User: Which surface of the archaeal DUF3368 domain-containing protein does this minibinder cover?

Target: MIVADTSALVSLASIDLLETFLSEFDVHTTDTVIQELEETASYDDRHGDAAQAVLNNSDRIPTHSAPESFTSSRVDRGEGSCAGIANEEGAEFLITDDLRALPELQMVTDSQVAISPIVLKALVQRDVLEQEEAVERLNELAEQRDWLGAPIYRRAKSLLD

Starting binder: MSKLERDLLQFLEEISNAKTRQEAIAVRRKYALVFFMAPRSASPRARELEDRLRREIKEKLSQ

Folding the sequences together gives this model.
Amino acid sequence: MIVADTSALVSLASIDLLETFLSEFDVHTTDTVIQELEETASYDDRHGDAAQAVLNNSDRIPTHSAPESFTSSRVDRGEGSCAGIANEEGAEFLITDDLRALPELQMVTDSQVAISPIVLKALVQRDVLEQEEAVERLNELAEQRDWLGAPIYRRAKSLLD
Amino acid sequence: MSKLERDLLQFLEEISNAKTRQEAIAVRRKYALVFFMAPRSASPRARELEDRLRREIKEKLSQ
């Protein structure tokens, strides 16, 4: 069982890997994340389009009513709700692309916390993608999310190799 | 017996012997990584072992 937040779902949708992700893994999220996706989908841009693609597949994503969630200066309500459900349900992974929140999320959840490019690595190991294709999808993601030159891009490249 | 089934049996033994919450978390994190990277098993035995392992880990992590 994997819990994914808004940032992770939007990332995978933006590189046309959302349906593949939902087919390969048991992916769950929270009602807080669905609300964030609905707000994001209201924008007329690529980020809004990716959020709409997630919502179009929401019948494939078991959604939990989040208990009272914690927040901090680095952890927002969507991330906190995902950590809460990950602990309550015993999820193996919590996936988020908020690198600043990741250390605090890892401290408050028993799940393994990772950024979405770990899905590309897993799809290669599962023989769903070729390594070369996974690198191309990572570079596409980095351009769309403006990761080039950011710490998350270096982390993502290290995951793939 | 498949490699996945051997790994799952190993993790079932490790979680059974875990004496502390930290030891149980370590087993869970090892298992999560193996499951995430491995092809999905179609074997009924492997699915049963996975379900048992998840239950035993959850029990060990409960207060």
């Amino acid at each position: 069982m994997i819990v994914a937040d808004t940032s992770a779902l939007v990332s995978l949708a933006s590189i046309d890997l959302l349906e593949t992700f939902l087919s390969e893994f048991d992916v769950h999220t929270t009602d807080t994340v669905i609300q964030e996706l609905e707000e994001t989908a209201s924008y007329d841009d690529r980020h809004g389009d990716a959020a709409q693609a997630v919502l179009n597949n929401s019948d494939r994503i078991p959604t939990h009513s989040a208990p009272e969630s914690f927040t901090s200066s680095r952890v927002d309500r969507g991330e906190g709700s995902c950590a809460g459900i990950a602990n309550e349900e015993g999820a193996e992974f919590l996936i988020t692309d908020d690198l600043r929140a990741l250390p605090e999320l890892q401290m408050v959840t028993d799940s393994q916390v990772a950024i979405s490019p770990i899905v590309l690595k897993a799809l290669v190991q599962r023989d769903v993608l070729e390594q070369e294709e996974a690198v191309e999808r990572l570079n596409e993601l980095a351009e769309q999310r403006d990761w080039l030159g950011a710490p998350i891009y270096r982390r993502a490249k290290s995951l793939l190799d | 017996m498949s490699k996945l089934e051997r790994d799952l049996l190993q993790f079932l033994e490790e979680i059974s012997n875990a004496k502390t919450r930290q030891e149980a978390i370590a087993v869970r994190r090892k298992y999560a990584l193996v499951f995430f990277m491995a092809p999905r098993s179609a074997s009924p035995r492997a699915r049963e072992l996975e379900d048992r392992l998840r239950r035993e880990i959850k029990e060990k992590l409960s207060q």

Expert: Its second helix lies across a hydrophobic patch formed by target I2, F25, F93, I118 and A122, bordered by the charged E92, D110 and R126. Every structure here is predicted, and all binding outcomes are inferred from those models without measurement. Each mutant is compared with the template, the best design so far.

User: What do R28Y and A38D do together?

Expert: Computed binding goes down sharply. Binder R28, in helix 2, hydrogen-bonds to the backbone of target G90 and A91, while the backbone of loop residue A38 bonds to target R126. The mutant cannot be placed reliably, and neither mutation can be singled out.

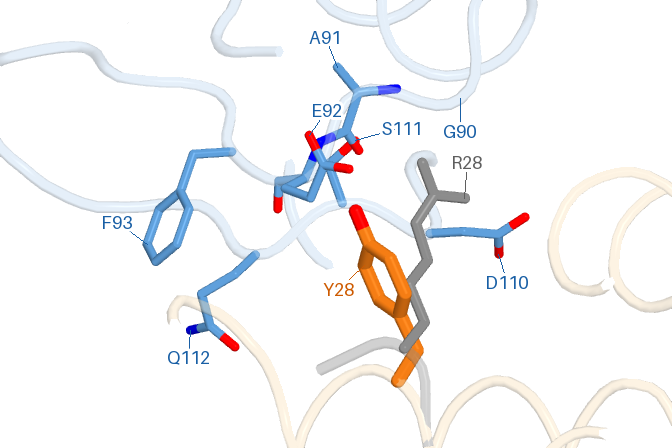
R28Y on the template's pose near target G90, A91 and E92, with the old side chain gray, the new orange and target residues blue. Each close-up shows one of several predicted models, with close polar atoms joined by dashes; some don't hold up in repeat predictions, and the text doesn't count them.

User: What about S16D, A32G, L33E and F36L?

Expert: Computed binding goes up greatly, making this the template. Leucine 36 keeps phenylalanine's contacts with target F25, F93, I118 and A122, but no longer reaches I2, I95 or V119. Glycine 32 only grazes target E92 and F93, where alanine rests against them. Binder E33 loses a faint contact, and position 16 has no lasting one either way. Less bulk may seat the helix better, though the four mutations share the result.

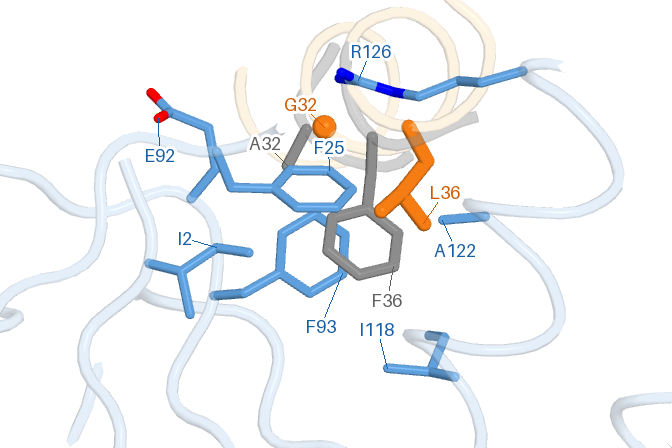
F36L and A32G beside target F25, E92, F93, I118 and A122.

User: And R54D, in helix 3?

Expert: It sends computed binding far down. Arginine forms a salt bridge with target E92 and a hydrogen bond to the G90 backbone. Aspartate instead puts a negative charge beside E92, probably repelling it.

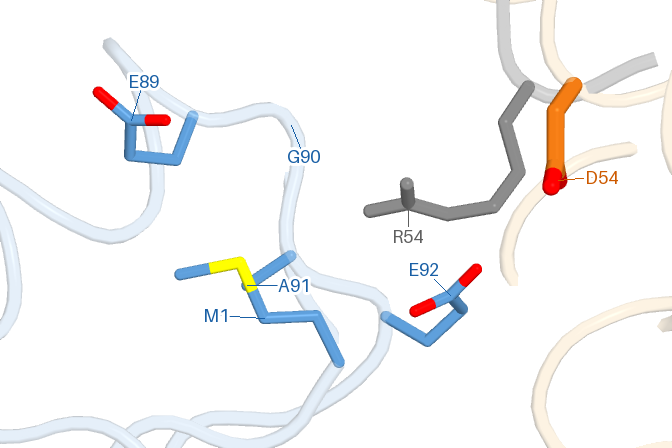
R54D near target G90 and E92.

User: How does A38D fare alone?

Expert: Predicted binding drops steeply. Alanine only brushes target R126 here, whereas aspartate makes a backbone hydrogen bond to it, so local contacts do not explain the drop. Elsewhere, binder R28 and Y31 lose their packing against target G90 and E92, respectively.

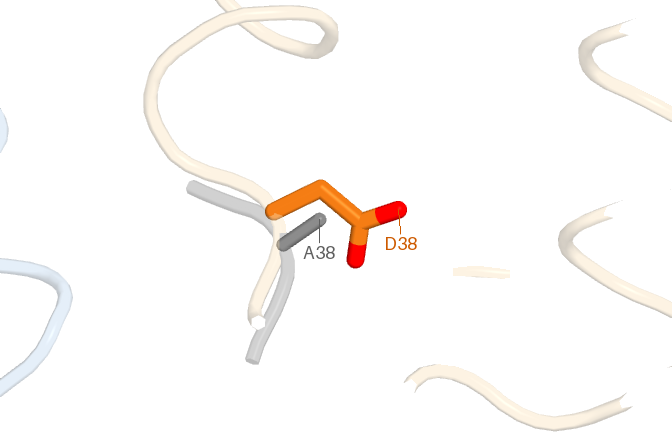
A38D, with no target residue close enough to show.

User: What happens with F35M, in helix 2?

Expert: Computed binding goes up, and this mutant becomes the template. Position 35 trades contact with target F25 for F93, keeping its backbone bond to R126. Flexible methionine may fit the aromatic patch more easily. Binder R28 also gains contact with target E92.

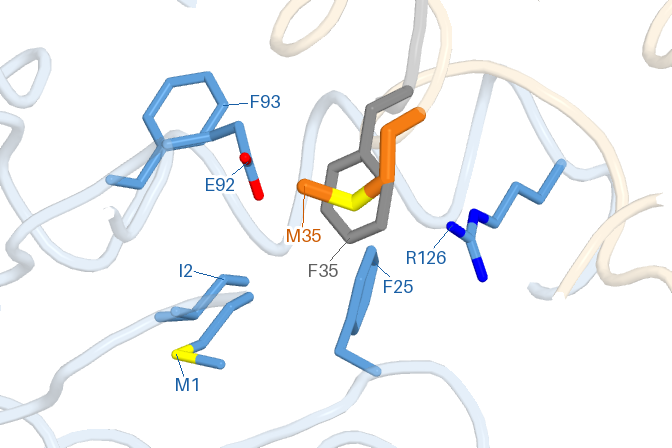
F35M beside target F25, F93 and R126.

User: Suppose G32A restores the alanine?

Expert: Computed binding goes down a long way. The added methyl presses against target E92 and F93, while binder M35 loses F93 and R28 loses E92. This suggests that glycine, despite usually destabilizing helices, leaves room for its neighbors to settle.

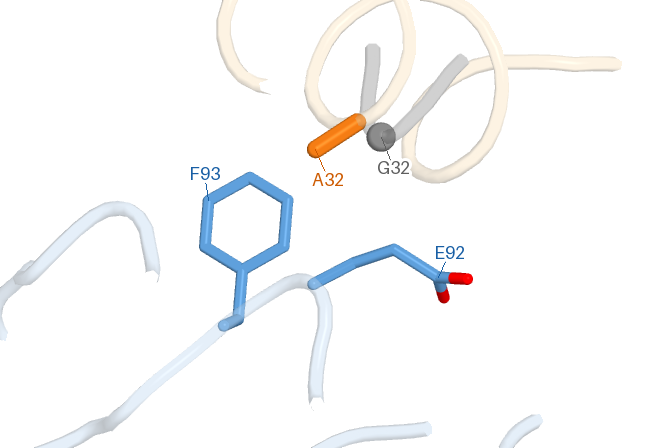
G32A facing target E92 and F93.

User: What does I25Y do, earlier in that helix?

Expert: Modelled binding goes down. Isoleucine scarcely reaches target D110, while tyrosine lies against it and hydrogen-bonds to it. However, binder R21 loses its salt bridge with D110, apparently a poor exchange.

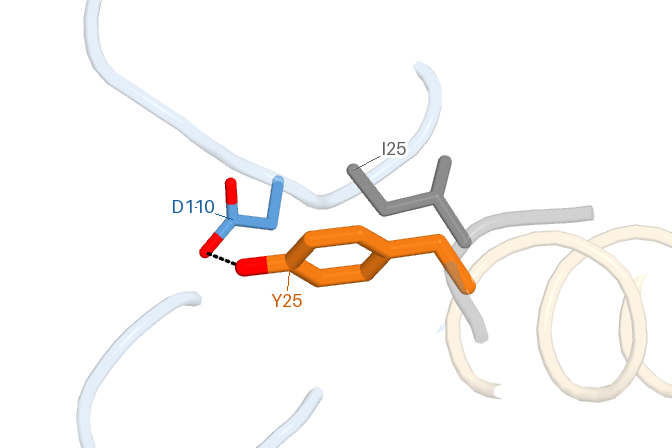
I25Y next to target D110.

User: And V34K with M35F?

Expert: The pair lowers computed binding markedly. Neither valine nor lysine at 34 holds a target contact. Phenylalanine 35 keeps the backbone bond to target R126 but gives up methionine's contact with F93. That fits the earlier preference for methionine, though lysine may contribute.

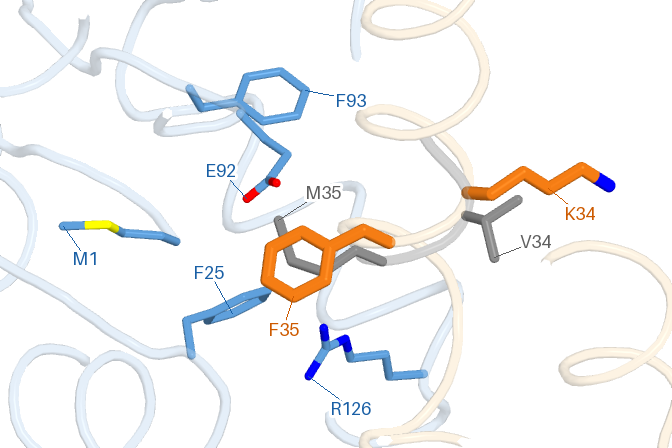
M35F and V34K, shown with target F25, F93 and R126.

User: How about Y31D, L36W, M37N and R54L?

Expert: Computed binding falls heavily, and the binder shifts. Positions 31 and 54 both lose target E92, and asparagine 37 gives up methionine's packing against target K121, A122 and Q125. Tryptophan 36 still covers the hydrophobic patch but lacks the backbone bond to target R126. Any of these could matter.

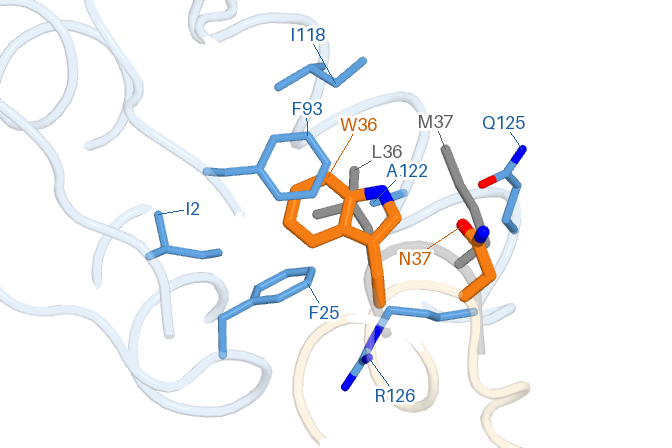
L36W and M37N near target F25, F93, A122 and Q125.

User: What does A38D do on the current template?

Expert: Computed binding is essentially unchanged, so the template keeps alanine. Both residues bond to target R126 through their backbone, which needs no particular side chain. The same mutation is costly alongside binder F35, so its effect appears to depend on context.

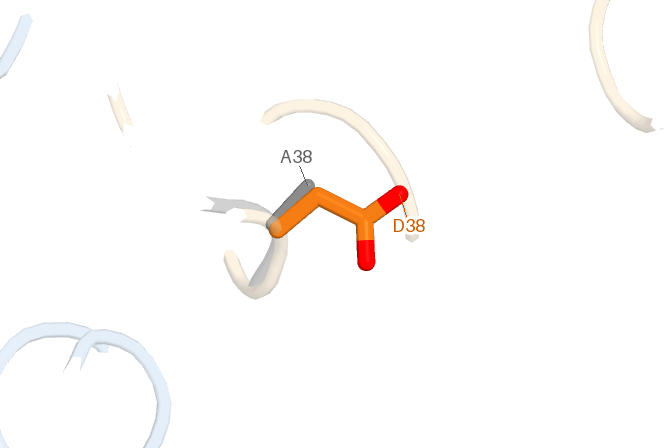
A38D in the binder's loop, with no target residue within drawing range.

User: What follows from R29K and M37A?

Expert: Up goes computed binding, and both mutations join the template. Position 29 only skims target Q112 either way. Alanine 37 keeps target Q125 but lets go of K121 and A122, while binder M35 gains target F25 and binder R40 gains target E24. A smaller residue may let the helix end settle, but neither mutation is tested alone.

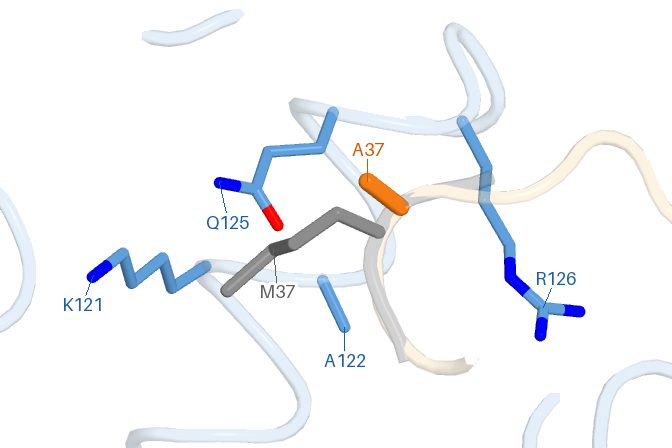
M37A beside target K121, A122 and Q125.

User: And I25M, K29R, A38L and R54E?

Expert: Computed binding goes down severely, with no dependable pose to read new contacts from. Glutamate replaces the arginine that pairs with target E92, so repulsion is plausible, as with R54D. The other mutations may add to the loss.

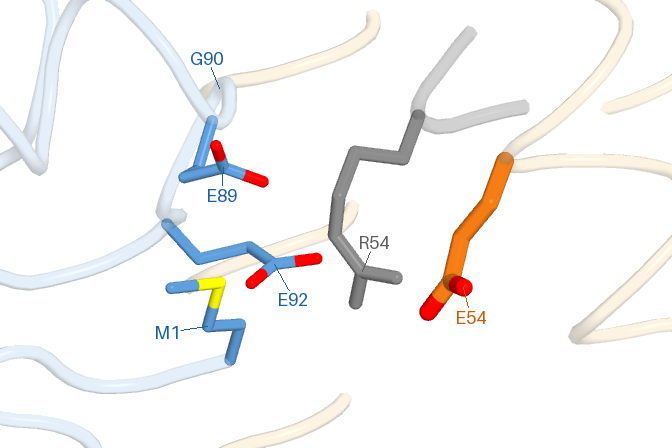
R54E near target M1, G90 and E92.

User: What about R21Y, in helix 2?

Expert: There is a large fall in predicted binding. Tyrosine touches and hydrogen-bonds to target D110, but cannot replace arginine's salt bridge. As with I25Y, the charge pair seems worth more than a neutral contact.

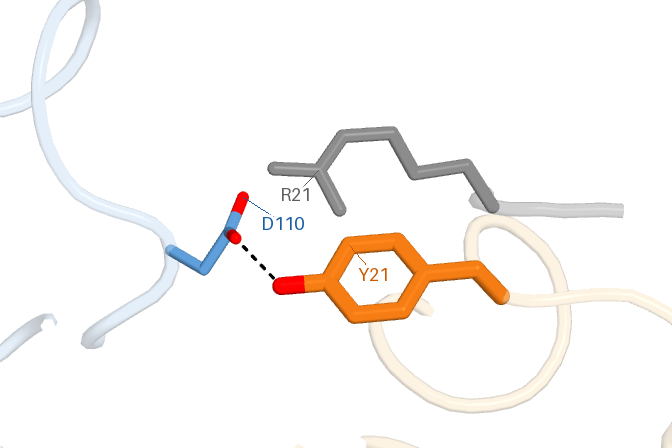
R21Y next to target D110.

User: How do R28S, Y31K, R40Y and R54W fare?

Expert: They take computed binding far down, and the mutant's placement is uncertain. In the template, R28, Y31 and R54 gather around target E92, while loop residue R40 rests on target E24. Removing arginines from this acidic border probably hurts, though individual effects cannot be separated.

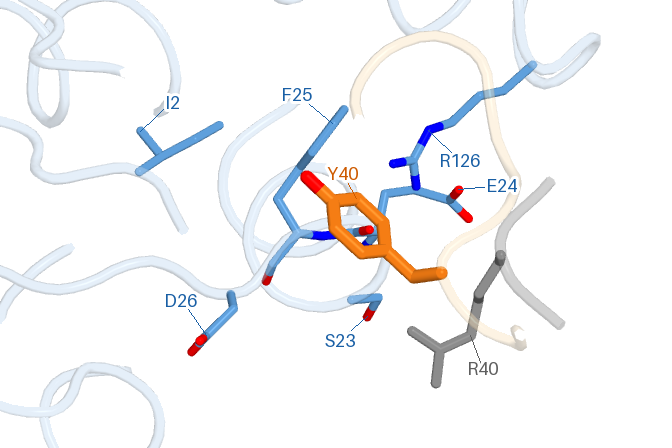
R40Y on the template's pose near target E24 and F25.

User: What of L36W with A38D?

Expert: Computed binding drops substantially, and no trustworthy pose emerges. Tryptophan may be too bulky for leucine's place among target F25, F93, I118 and A122. Yet A38D, at the loop that meets target R126, has varying effects alone and could also be responsible.

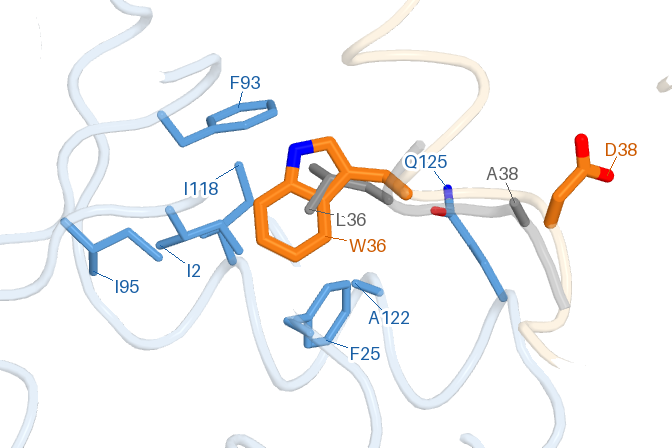
L36W and A38D, shown with target F25, F93, I118 and A122.

User: And L36R?

Expert: Computed binding goes down drastically. No reliable model shows the arginine's contacts, but in leucine's place it would bury a charge among hydrophobic target residues, which is usually costly.

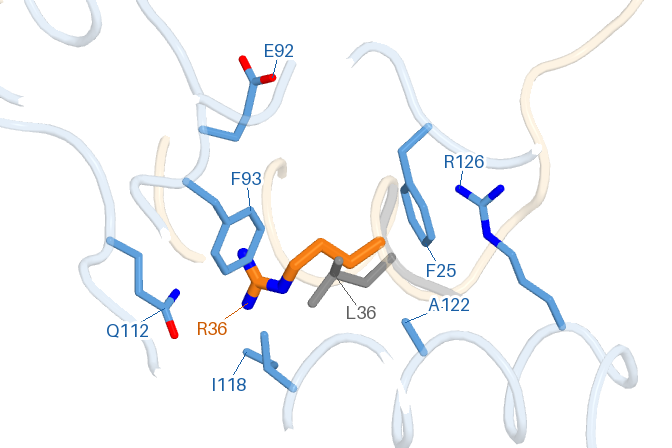
L36R on the template's pose among target F25, F93, I118 and A122.

User: Which design ranks highest overall?

Expert: The template carrying S16D, R29K, A32G, L33E, F35M, F36L and M37A, whose predicted binding is far above the start's and whose interface is confidently modelled.

Its sequence: MSKLERDLLQFLEEIDNAKTRQEAIAVRKKYGEVMLAAPRSASPRARELEDRLRREIKEKLSQ

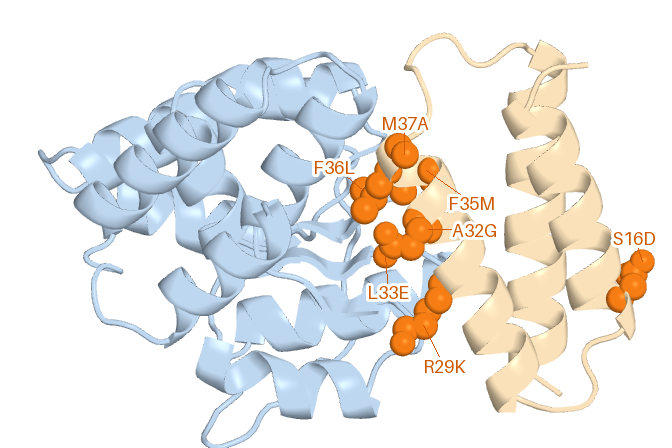
The final complex, with the target pale blue, the binder pale orange and side chains that differ from the start as orange spheres.

User: So what does this target want from a binder?

Expert: The predictions favor medium-sized hydrophobic side chains at the center: binder M35 and L36 against target F25 and F93, with leucine also reaching I118 and A122. They favor glycine at 32 and accommodate alanine at 37, while the nearby backbone bonds to target R126.

At the border they favor arginines, with binder R21 paired to target D110 and binder R54 to target E92, where binder R28 and Y31 also rest. They argue against an acid at 54, tyrosine at 21 or 25, even a methyl at 32, and arginine or probably tryptophan at 36.